# Editing an antibody Fv against an ArsR/SmtB transcription factor

The target was an ArsR/SmtB family transcription factor from an unclassified Rhizobium, possibly one domain of the full protein. Its site comprised helical surfaces, an acidic loop and neighbouring strands.

Target sequence: MAEISKLEFKDFIVSSNILLAAMAHPKRLLMLQILLEEELSVTDLANRCGIKIGTVSRHLTILRSACLVTCKPYGTTCYYSCRSSAVTKMTRTLTDIQFPDADPMWS

Starting antibody Fv: VH: EVQLQQSGAELVRPGASVKLSCTASGFPITVLAVHWVKQRPEQGLEWIGRIRPFIGEIEYDPSFQGKATITADTSSNTAYLELSSLTSEDTAVYYCTRKEGGGIGAFAYWGQGTSVTVSS VL: DIQMTQSPASLSASVGETVTITCRASGNAGFFLAWYQQKQGKSPQLLVYNTNNLADGVPSRFSGSGSGTQYSLKINSLQPEDFGSYYCQHYGSSGIWTFGGGTKLEVK

Here is the predicted structure of the unmutated complex.
């Protein structure tokens, strides 16, 4: 009982930390919001975010390692996207915290 | 279940304006975009634009710049399409729609459509 | 921006026939090409996304294919419920969504 509970709690803590650490950067948060709607290459995302391709690649590695984005190859180009419900829910929660008077309906 | 419920049919006079609504359930329009699509009786589908309130994005196809105004009320989870200076070319069915999500470049969820008839 | 030219504009066929509808892109349209079915008086319904993936609930007699500038929707062994209009759609890094002109599939 206690060993099972300790393992479950440890797994929860590790998983939560991975999610929070991956989202804890202004450009990564912006990238996630763009990629929830769009499918972009590293080059396109760099142009959209106004930062260098190498920096975008490093951020995408972090996001991919946390399972928040996926890459689908097409020819020599890889298109990144985000379908994470965790990202959607965290974005809603952050909106509710920062703007409590603008509480959108979510069902 | 994702649903998009649109306002009822409109019969309007040339030169007037009309504001159509699309109320979403099953997702927050604050985070996930609502798109608008026009369909004239003899023509196919035309993308009008989209709104993403969280990142402050409203984007229009260039051919609808100045004709269409897209807004949202996040407290009611409702997007709006306003059409100004109406002419017979604006007679169409207007759909709101949502993309399936990241990784899928397609509209998976459609409202039932709102018929707008501009009569002289 | 990329324009989509859909052919044929109309097509007559009998139940049980196999038909193919094509979309030609003015430039490389990439992976994100979709197909929709629209029955008269109804909203469009997604059939195929990302070139060759069937949407949930779509019968396996539908298939998509293509790359670059040439894309096709194939309907094997037409059923009575397959008659209606079909549209291709492209979405690319420009942020603009482009539809083909449509194909009306009618019973012969």
């Amino acid at each position: 009982m206690a060993e099972i509970s300790k393992l479950e709690f440890k797994d929860f803590i590790v998983s939560s930390n991975i999610l929070l650490a991956a989202m804890a950067h202004p450009k990564r948060l912006l990238m996630l919001q763009i990629l929830l709607e769009e499918e972009l290459s590293v080059t396109d995302l760099a142009n959209r975010c106004g930062i260098k391709i190498g920096t975008v690649s490093r951020h995408l590695t972090i996001l991919r390692s946390a399972c928040l984005v996926t890459c689908k190859p097409y020819g020599t180009t890889c298109y990144y996207s985000c379908r994470s419900s965790a990202v959607t829910k965290m974005t809603r929660t952050l909106t509710d915290i920062q703007f409590p008077d603008a509480d959108p309906m979510w069902s | 279940e994702v649903q998009l419920q649109q306002s009822g049919a409109e019969l309007v006079r040339p030169g007037a304006s009309v504001k159509l609504s699309c109320t979403a359930s099953g997702f927050p329009i604050t985070v996930l975009a609502v798109h608008w699509v026009k369909q004239r009786p003899e023509q196919g589908l035309e993308w009008i634009g989209r709104i993403r309130p969280f990142i402050g994005e409203i984007e229009y196809d260039p051919s609808f710049q100045g004709k269409a105004t897209i807004t949202a009320d996040t407290s009611s989870n409702t997007a709006y399409l306003e059409l100004s200076s109406l002419t017979s070319e604006d007679t169409a069915v207007y759909y709101c729609t949502r993309k399936e999500g990241g990784g899928i470049g397609a509209f998976a969820y459609w409202g039932q459509g709102t018929s707008v008839t501009v009569s002289s | 921006d990329i324009q989509m030219t859909q052919s044929p504009a109309s097509l007559s066929a009998s139940v049980g026939e196999t038909v193919t509808i094509t979309c030609r892109a003015s430039g490389n349209a990439g992976f994100f090409l979709a197909w929709y079915q629209q029955k008269q008086g109804k909203s469009p319904q997604l059939l195929v996304y990302n070139t060759n993936n069937l949407a949930d609930g779509v019968p396996s007699r539908f298939s998509g294919s293509g790359s670059g500038t040439q894309y096709s929707l194939k309907i094997n062994s037409l059923q009575p419920e397959d008659f209606g209009s079909y549209y291709c759609q492209h979405y690319g890094s420009s942020g603009i969504w482009t539809f083909g002109g449509g194909t009306k599939l009618e019973v012969k």

All structures and outcomes reported here were computed, not measured. Binder residues carry HC (heavy chain) or LC (light chain) and are numbered sequentially along each chain, without an antibody numbering scheme. Residues with no prefix belong to the target.

At the start, CDR-H1 and CDR-H2 lay against helices bearing Gln33, Thr91 and Thr95. CDR-H3 ran along Leu36 to Glu39, and the light chain reached Asp44, Tyr74 and Tyr79. Each variant was built on and compared with the parent, the best design up to that point.

## HC I55P/G102T/I104L

With HC I55P/G102T/I104L, engagement with the target was predicted to be impaired. In the parent, HC Ile55 lay against Gln33, while the backbones of HC Gly102 and HC Ile104 hydrogen-bonded to Leu36 and Glu39. The variant could not be placed reliably. Adding proline and removing glycine both restrict a backbone, which may have distorted these loops.

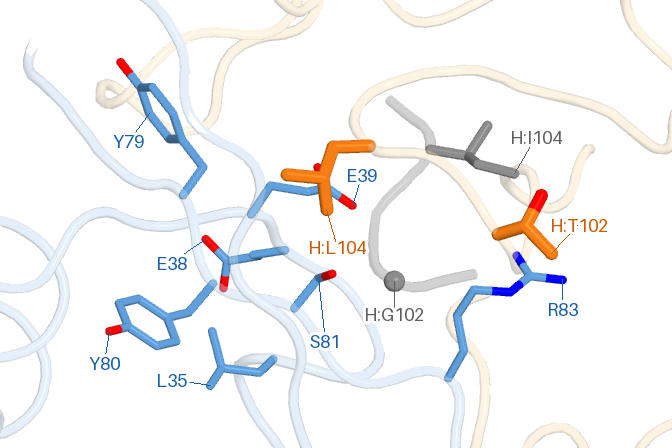
HC G102T/I104L laid onto the parent's pose near Glu38, Glu39 and Arg83, with old side chains gray, new ones orange and target residues blue. These views use one predicted model apiece and draw its polar contacts as dashes; the text counts only contacts that most of the models share.

## HC F27Y/V31D and LC G30K

HC F27Y/V31D with LC G30K increased predicted affinity relative to the parent. HC Val31 had rested on Thr88 and Thr91, whereas HC Asp31 formed a salt bridge with Arg92. LC Gly30 had only grazed Tyr74, but LC Lys30 lay against it and hydrogen-bonded to Tyr79. HC Tyr27 stayed peripheral, brushing Arg92 and Trp106.

Either new polar interaction could have helped, but the edits were not tested separately. This variant became the parent.

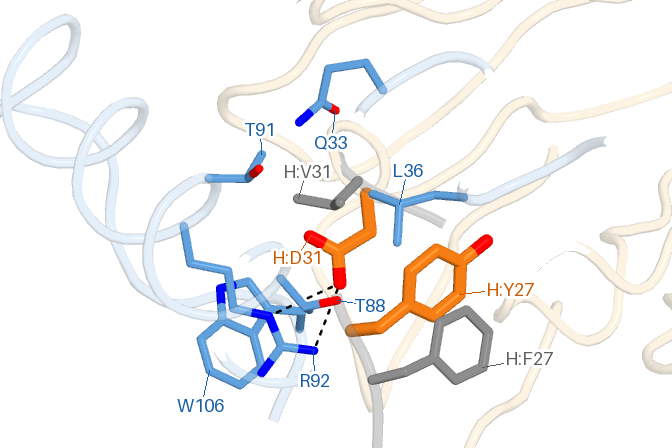
HC V31D/F27Y near Thr88, Thr91, Arg92 and Trp106.

## HC P28V/G105H and LC G95H

In short, HC P28V/G105H with LC G95H likely bound much worse. HC Pro28 had leaned on Arg92 and Trp106, HC Gly105 had skimmed Glu37, and LC Gly95 had no stable partner. No dependable complex emerged. Histidines may have crowded the space left by the glycines, or CDR-H1 may have needed proline's rigidity.

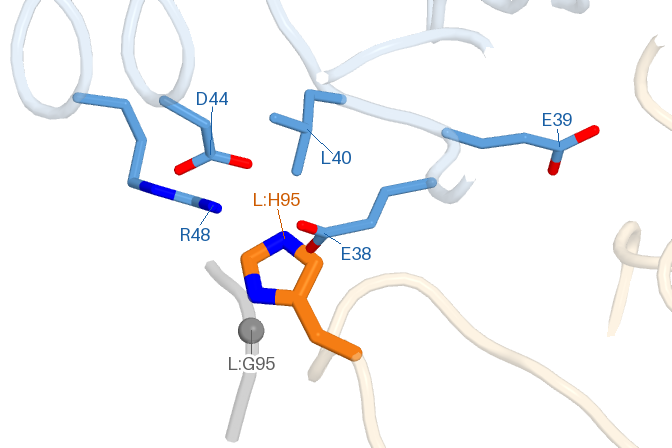
LC G95H near Glu38, Leu40, Asp44 and Arg48.

## HC F54T/G103R and LC K30M

HC F54T/G103R with LC K30M was predicted to be strongly unfavorable for binding, and its placement was uncertain. Threonine offered less surface than HC Phe54 had laid against Gln33 and Thr91. Arginine added bulk where HC Gly103 had bonded to the Leu36 backbone. Methionine could not reproduce the hydrogen bond from LC Lys30 to Tyr79. Any of these could have contributed.

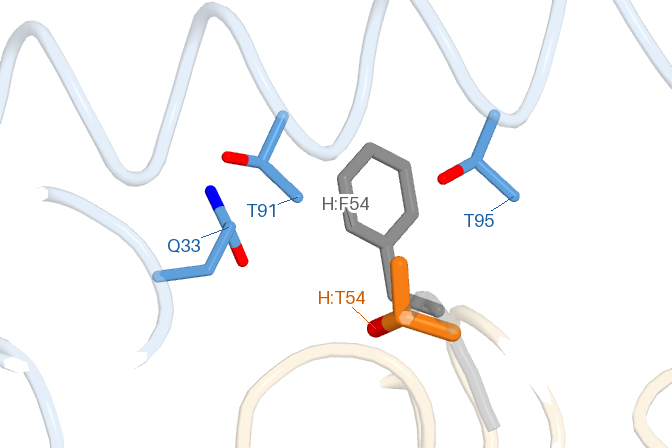
HC F54T laid onto the parent's pose beside Gln33, Thr91 and Thr95.

## HC T30S

The predicted verdict on HC T30S was an impaired binder. HC Thr30 had sat against Thr95, and the serine variant had no trustworthy pose. Serine keeps the hydroxyl but lacks the methyl group, so the loss may have reflected poorer packing or a looser loop.

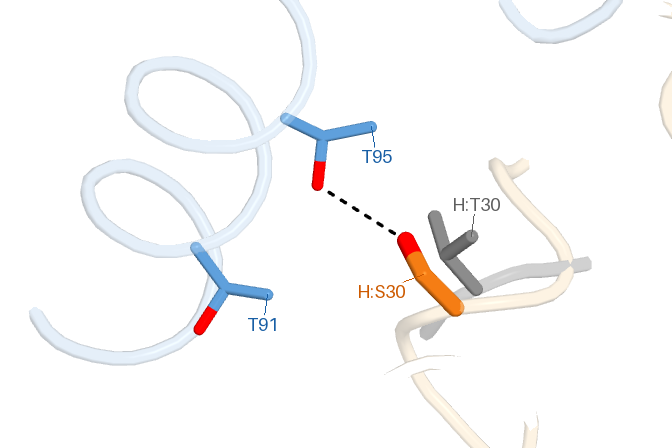
HC T30S beside Thr91 and Thr95.

## HC T30S/R52L/G101E

HC T30S/R52L/G101E was a probable large impairment and left the binding geometry unresolved. HC Arg52 had hydrogen-bonded to Gln33 and formed a salt bridge with Glu37, neither of which a leucine side chain can do. HC Gly101 had only brushed Leu36, and glutamate there added negative charge near an acidic stretch. The serine edit had already fared poorly alone, which obscured the others' effects.

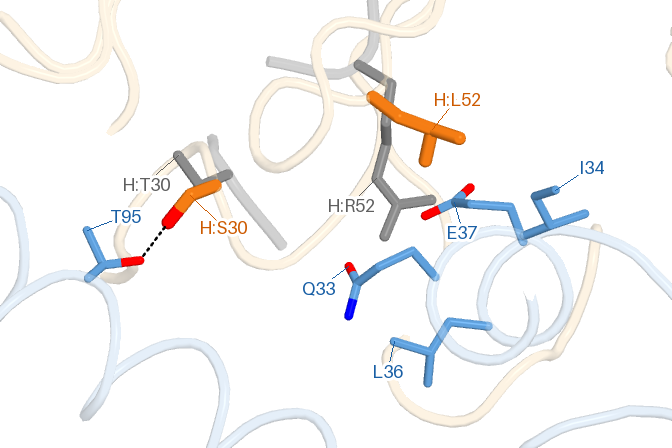
HC R52L/T30S near Gln33, Ile34, Glu37 and Thr95.

## HC L32Q

With HC L32Q, engagement was expected to be severely impaired. HC Leu32 had nestled against Leu36 and Glu37, while the variant yielded no credible arrangement. Glutamine is similar in size but polar, suggesting that this position needed a hydrophobic partner for Leu36.

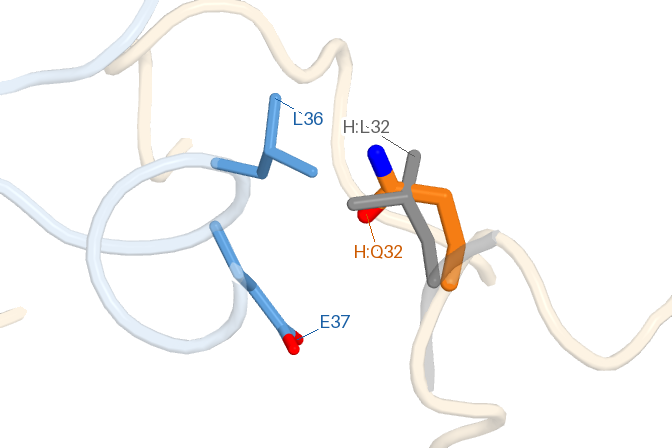
HC L32Q laid onto the parent's pose beside Leu36 and Glu37.

## LC S93G

LC S93G raised predicted affinity above the parent's. LC Ser93 had touched and hydrogen-bonded to Asp44, whereas LC Gly93 made only glancing contact with Glu38, Leu40 and Asp44. These contacts did not explain the gain, though glycine may have let CDR-L3 settle more comfortably. This variant became the parent.

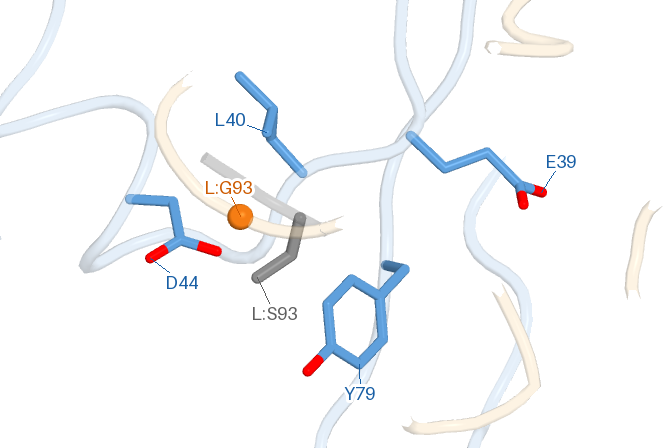
LC S93G near Glu39, Leu40, Asp44 and Tyr79.

## HC I55F/K99R/G101N

The short version for HC I55F/K99R/G101N was likely much worse binding. HC Phe55 added Leu29 to the isoleucine's contacts with Leu30 and Gln33. HC Arg99 kept the lysine's contact with Glu37, hydrogen-bonded to its backbone and reached Glu38. HC Asn101, like the glycine, only skimmed Leu36.

Elsewhere, HC Arg50 lost its salt bridge with Glu38. HC Arg52 gained one there, but gave up its hydrogen bonds to Gln33 and approached the like-charged Arg48. This rearrangement may have outweighed the local gains.

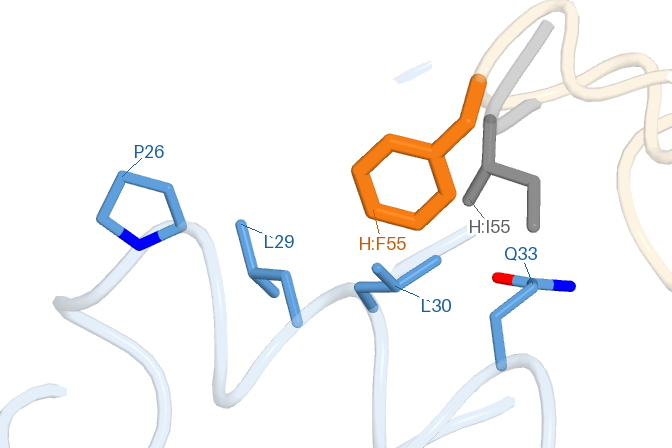
HC I55F beside Leu29, Leu30 and Gln33.

## HC L32R/R52F/K99Y

HC L32R/R52F/K99Y was computed to be highly unfavorable for binding, with no reliable fit to the target. The edits put a charge where HC Leu32 had met Leu36. They also replaced HC Arg52 and HC Lys99, both positive partners of Glu37, with aromatic rings. The combined result could not assign the loss to any one edit.

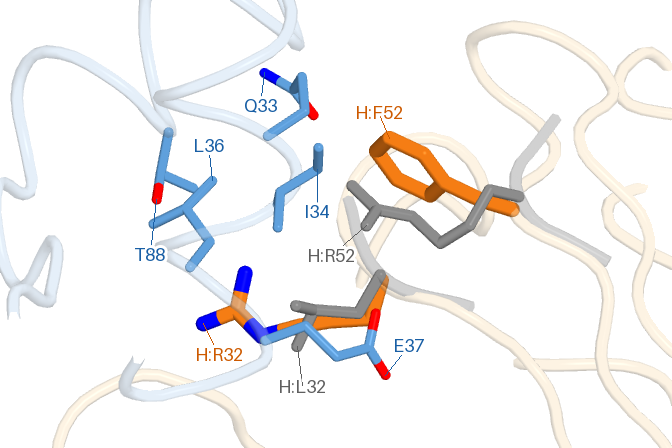
HC R52F/L32R laid onto the parent's pose near Gln33, Ile34, Leu36 and Glu37.

## HC D31V/F54Y and LC K30G

HC D31V/F54Y with LC K30G was predicted to be a far poorer binder. HC Val31 touched Thr91 in place of the aspartate's salt bridge with Arg92, and LC Gly30 lost the lysine's hydrogen bond to Tyr79. HC Tyr54 kept only Leu94 from the phenylalanine's contacts with Gln33, Thr91 and Leu94.

The pose shifted, and HC Arg50, HC Arg52 and HC Gly103 lost polar interactions too. Undoing two earlier edits and adding a hydroxyl at a packing position were both plausible causes.

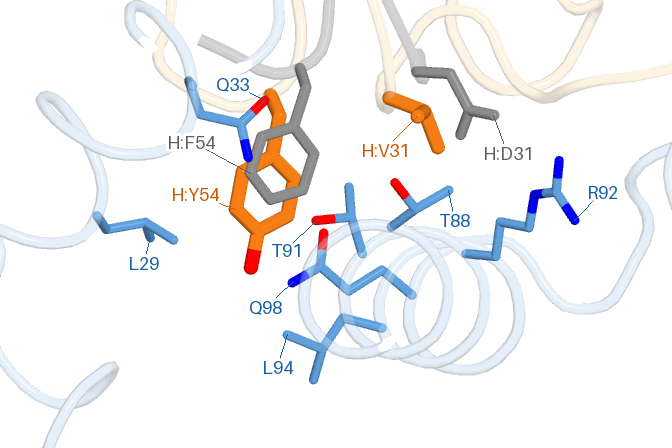
HC F54Y/D31V near Gln33, Thr91, Arg92 and Leu94.

## HC R52T/I55K/G105T

HC R52T/I55K/G105T probably impaired binding greatly, and no convincing complex was obtained. Threonine was likely too short to reach Gln33 and Glu37 as HC Arg52 had. Lysine brought charge to where HC Ile55 had met Leu30, and a branched side chain replaced HC Gly105 close to Glu37.

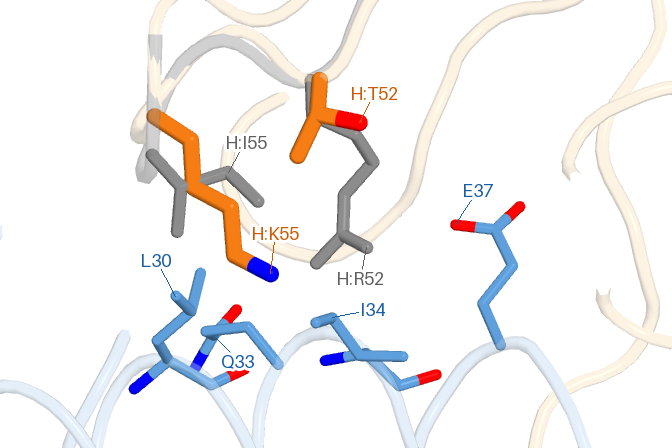
HC R52T/I55K laid onto the parent's pose near Leu30, Gln33, Ile34 and Glu37.

## HC F54H

On taking HC F54H, the binder was predicted to engage far more weakly. HC Phe54 had lain against Gln33, Thr91 and Leu94, but the histidine variant found no secure pose. A smaller, more polar ring apparently could not substitute for the phenyl group.

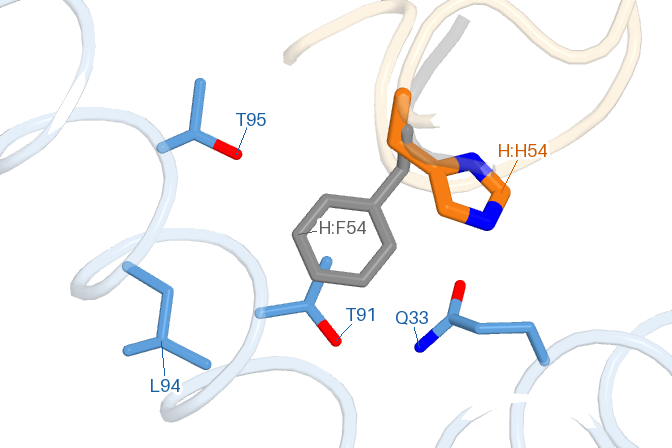
HC F54H laid onto the parent's pose among Gln33, Thr91, Leu94 and Thr95.

## HC F54K

HC F54K sharply decreased predicted affinity, again without a dependable pose. Lysine put a flexible, charged chain into the same uncharged patch. Together with the histidine result, and consistent with the threonine and tyrosine combinations, this suggested a preference for a large nonpolar ring.

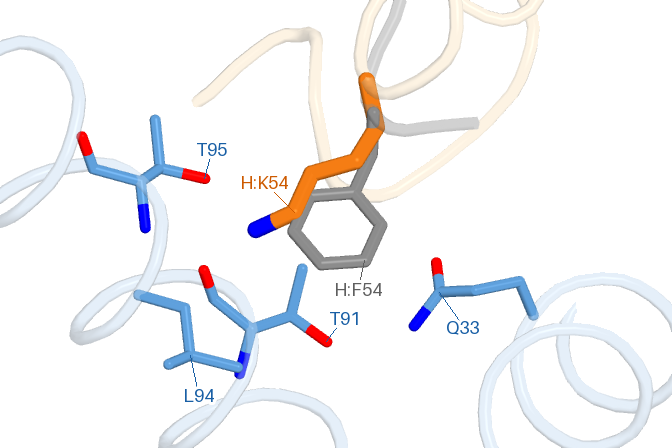
HC F54K laid onto the parent's pose among Gln33, Thr91, Leu94 and Thr95.

## HC D31E

In brief, HC D31E likely bound far worse. HC Asp31 had lain against Arg92 and formed a salt bridge with it, while the glutamate variant could not be positioned with confidence. Because the charge was unchanged, the extra methylene probably spoiled the fit.

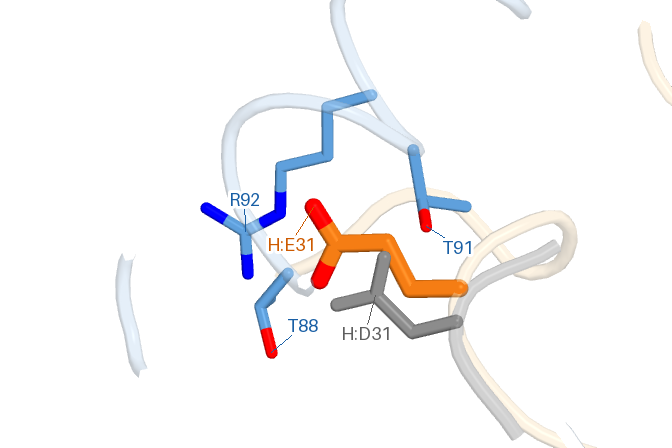
HC D31E laid onto the parent's pose near Thr88, Thr91 and Arg92.

## HC R50W/G102V and LC F32S

HC R50W/G102V with LC F32S was expected to be very unfavorable for binding, and its geometry remained uncertain. Tryptophan removed the charge of HC Arg50, which had paired with Glu38 but also sat near Arg48. Valine may have hindered the backbone bond between HC Gly102 and Leu36. Serine removed the ring that LC Phe32 had set against Glu39, Tyr74 and Tyr79.

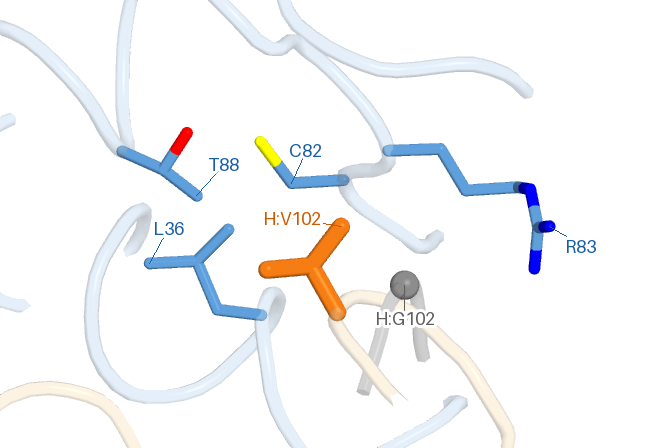
HC G102V near Leu36, Cys82, Arg83 and Thr88.

## HC Y27R/T30S and LC G95S

The computed verdict on HC Y27R/T30S with LC G95S was a badly impaired binder. HC Tyr27 had brushed Arg92, and arginine placed a like charge there. HC Ser30 still touched Thr95 but lacked the threonine's hydrogen bond to it. LC Ser95 lost the glycine's faint contact with Glu38.

HC Arg52 also drew back from Gln33 and neared Arg48, while light-chain contacts around Tyr74 rearranged. Charge repulsion may have compounded the cost of the HC serine edit.

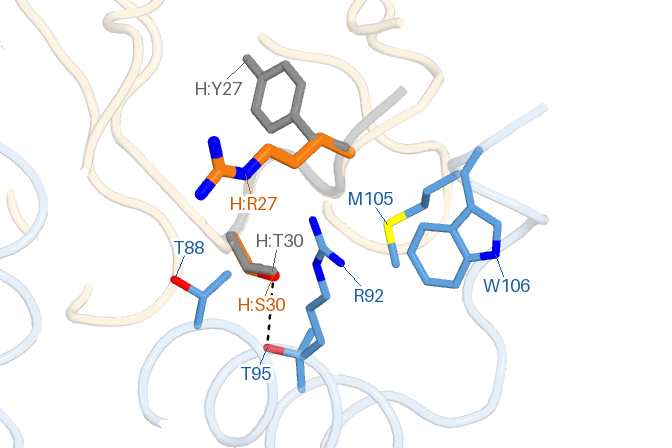
HC T30S/Y27R near Arg92, Thr95 and Trp106.

## HC R52F

HC R52F was a probable large improvement. HC Arg52 had hydrogen-bonded to Gln33 and formed a salt bridge with Glu37, whereas HC Phe52 lay across Gln33, Ile34 and Glu37. HC Glu57 gained contact with Leu30, framework HC Thr74 reached Phe99, and HC Gly105 formed a backbone hydrogen bond with Glu37. HC Leu32 lost contact with Glu37, and HC Arg50 lost its salt bridge with Glu38.

A flat ring apparently suited this helix face better than arginine did. The poor showing of HC L32R/R52F/K99Y therefore probably arose from the accompanying edits. This variant was kept.

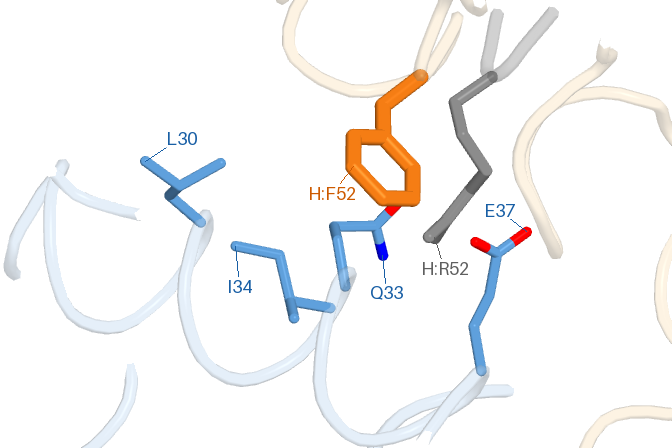
HC R52F beside Leu30, Gln33, Ile34 and Glu37.

## The resulting design

The best design carried HC F27Y/V31D/R52F and LC G30K/S93G. It was predicted to bind far better than the starting Fv, with a confidently modelled interface.

Final sequence: VH: EVQLQQSGAELVRPGASVKLSCTASGYPITDLAVHWVKQRPEQGLEWIGRIFPFIGEIEYDPSFQGKATITADTSSNTAYLELSSLTSEDTAVYYCTRKEGGGIGAFAYWGQGTSVTVSS VL: DIQMTQSPASLSASVGETVTITCRASGNAKFFLAWYQQKQGKSPQLLVYNTNNLADGVPSRFSGSGSGTQYSLKINSLQPEDFGSYYCQHYGGSGIWTFGGGTKLEVK

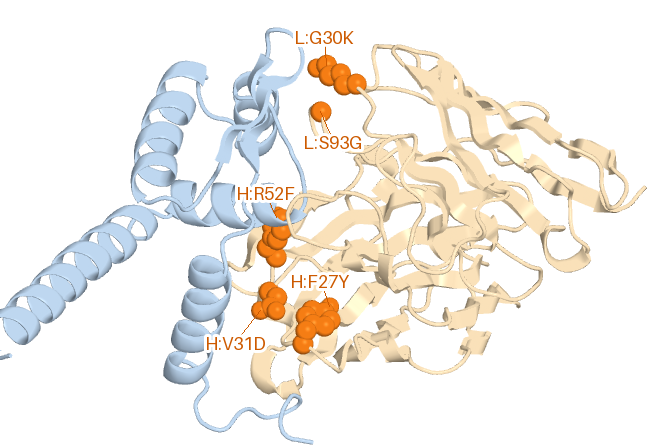
The final complex, with the target pale blue, the binder pale orange and side chains that differ from the start as orange spheres.

## What this target wants from a binder

The predictions favored nonpolar side chains on the helical surface. Phenylalanine suited HC 52, against Gln33, Ile34 and Glu37, and HC 54, against Leu29, Gln33, Thr91 and Leu94. HC Leu32 covered Leu36, and HC Ile55 covered Leu30. At HC 31, the short aspartate paired with Arg92.

The acidic stretch from Glu37 to Glu39 was held by HC His35, HC Lys99 and backbone hydrogen bonds from the CDR-H3 glycines, which also reached Leu36. Every variant replacing one of those glycines was predicted to bind worse, although always alongside other edits. On the light chain, glycine was favored at LC 93, and LC Phe31 and LC Phe32 met Tyr74 and Tyr79.

The clearest things to avoid were polar or charged replacements at HC 32 and HC 54, glutamate at HC 31 and serine at HC 30. Positive charge near Arg92 or Arg48 was also suspect. Hydrogen bonds alone were a poor guide, since both single edits that improved predicted binding gave some up.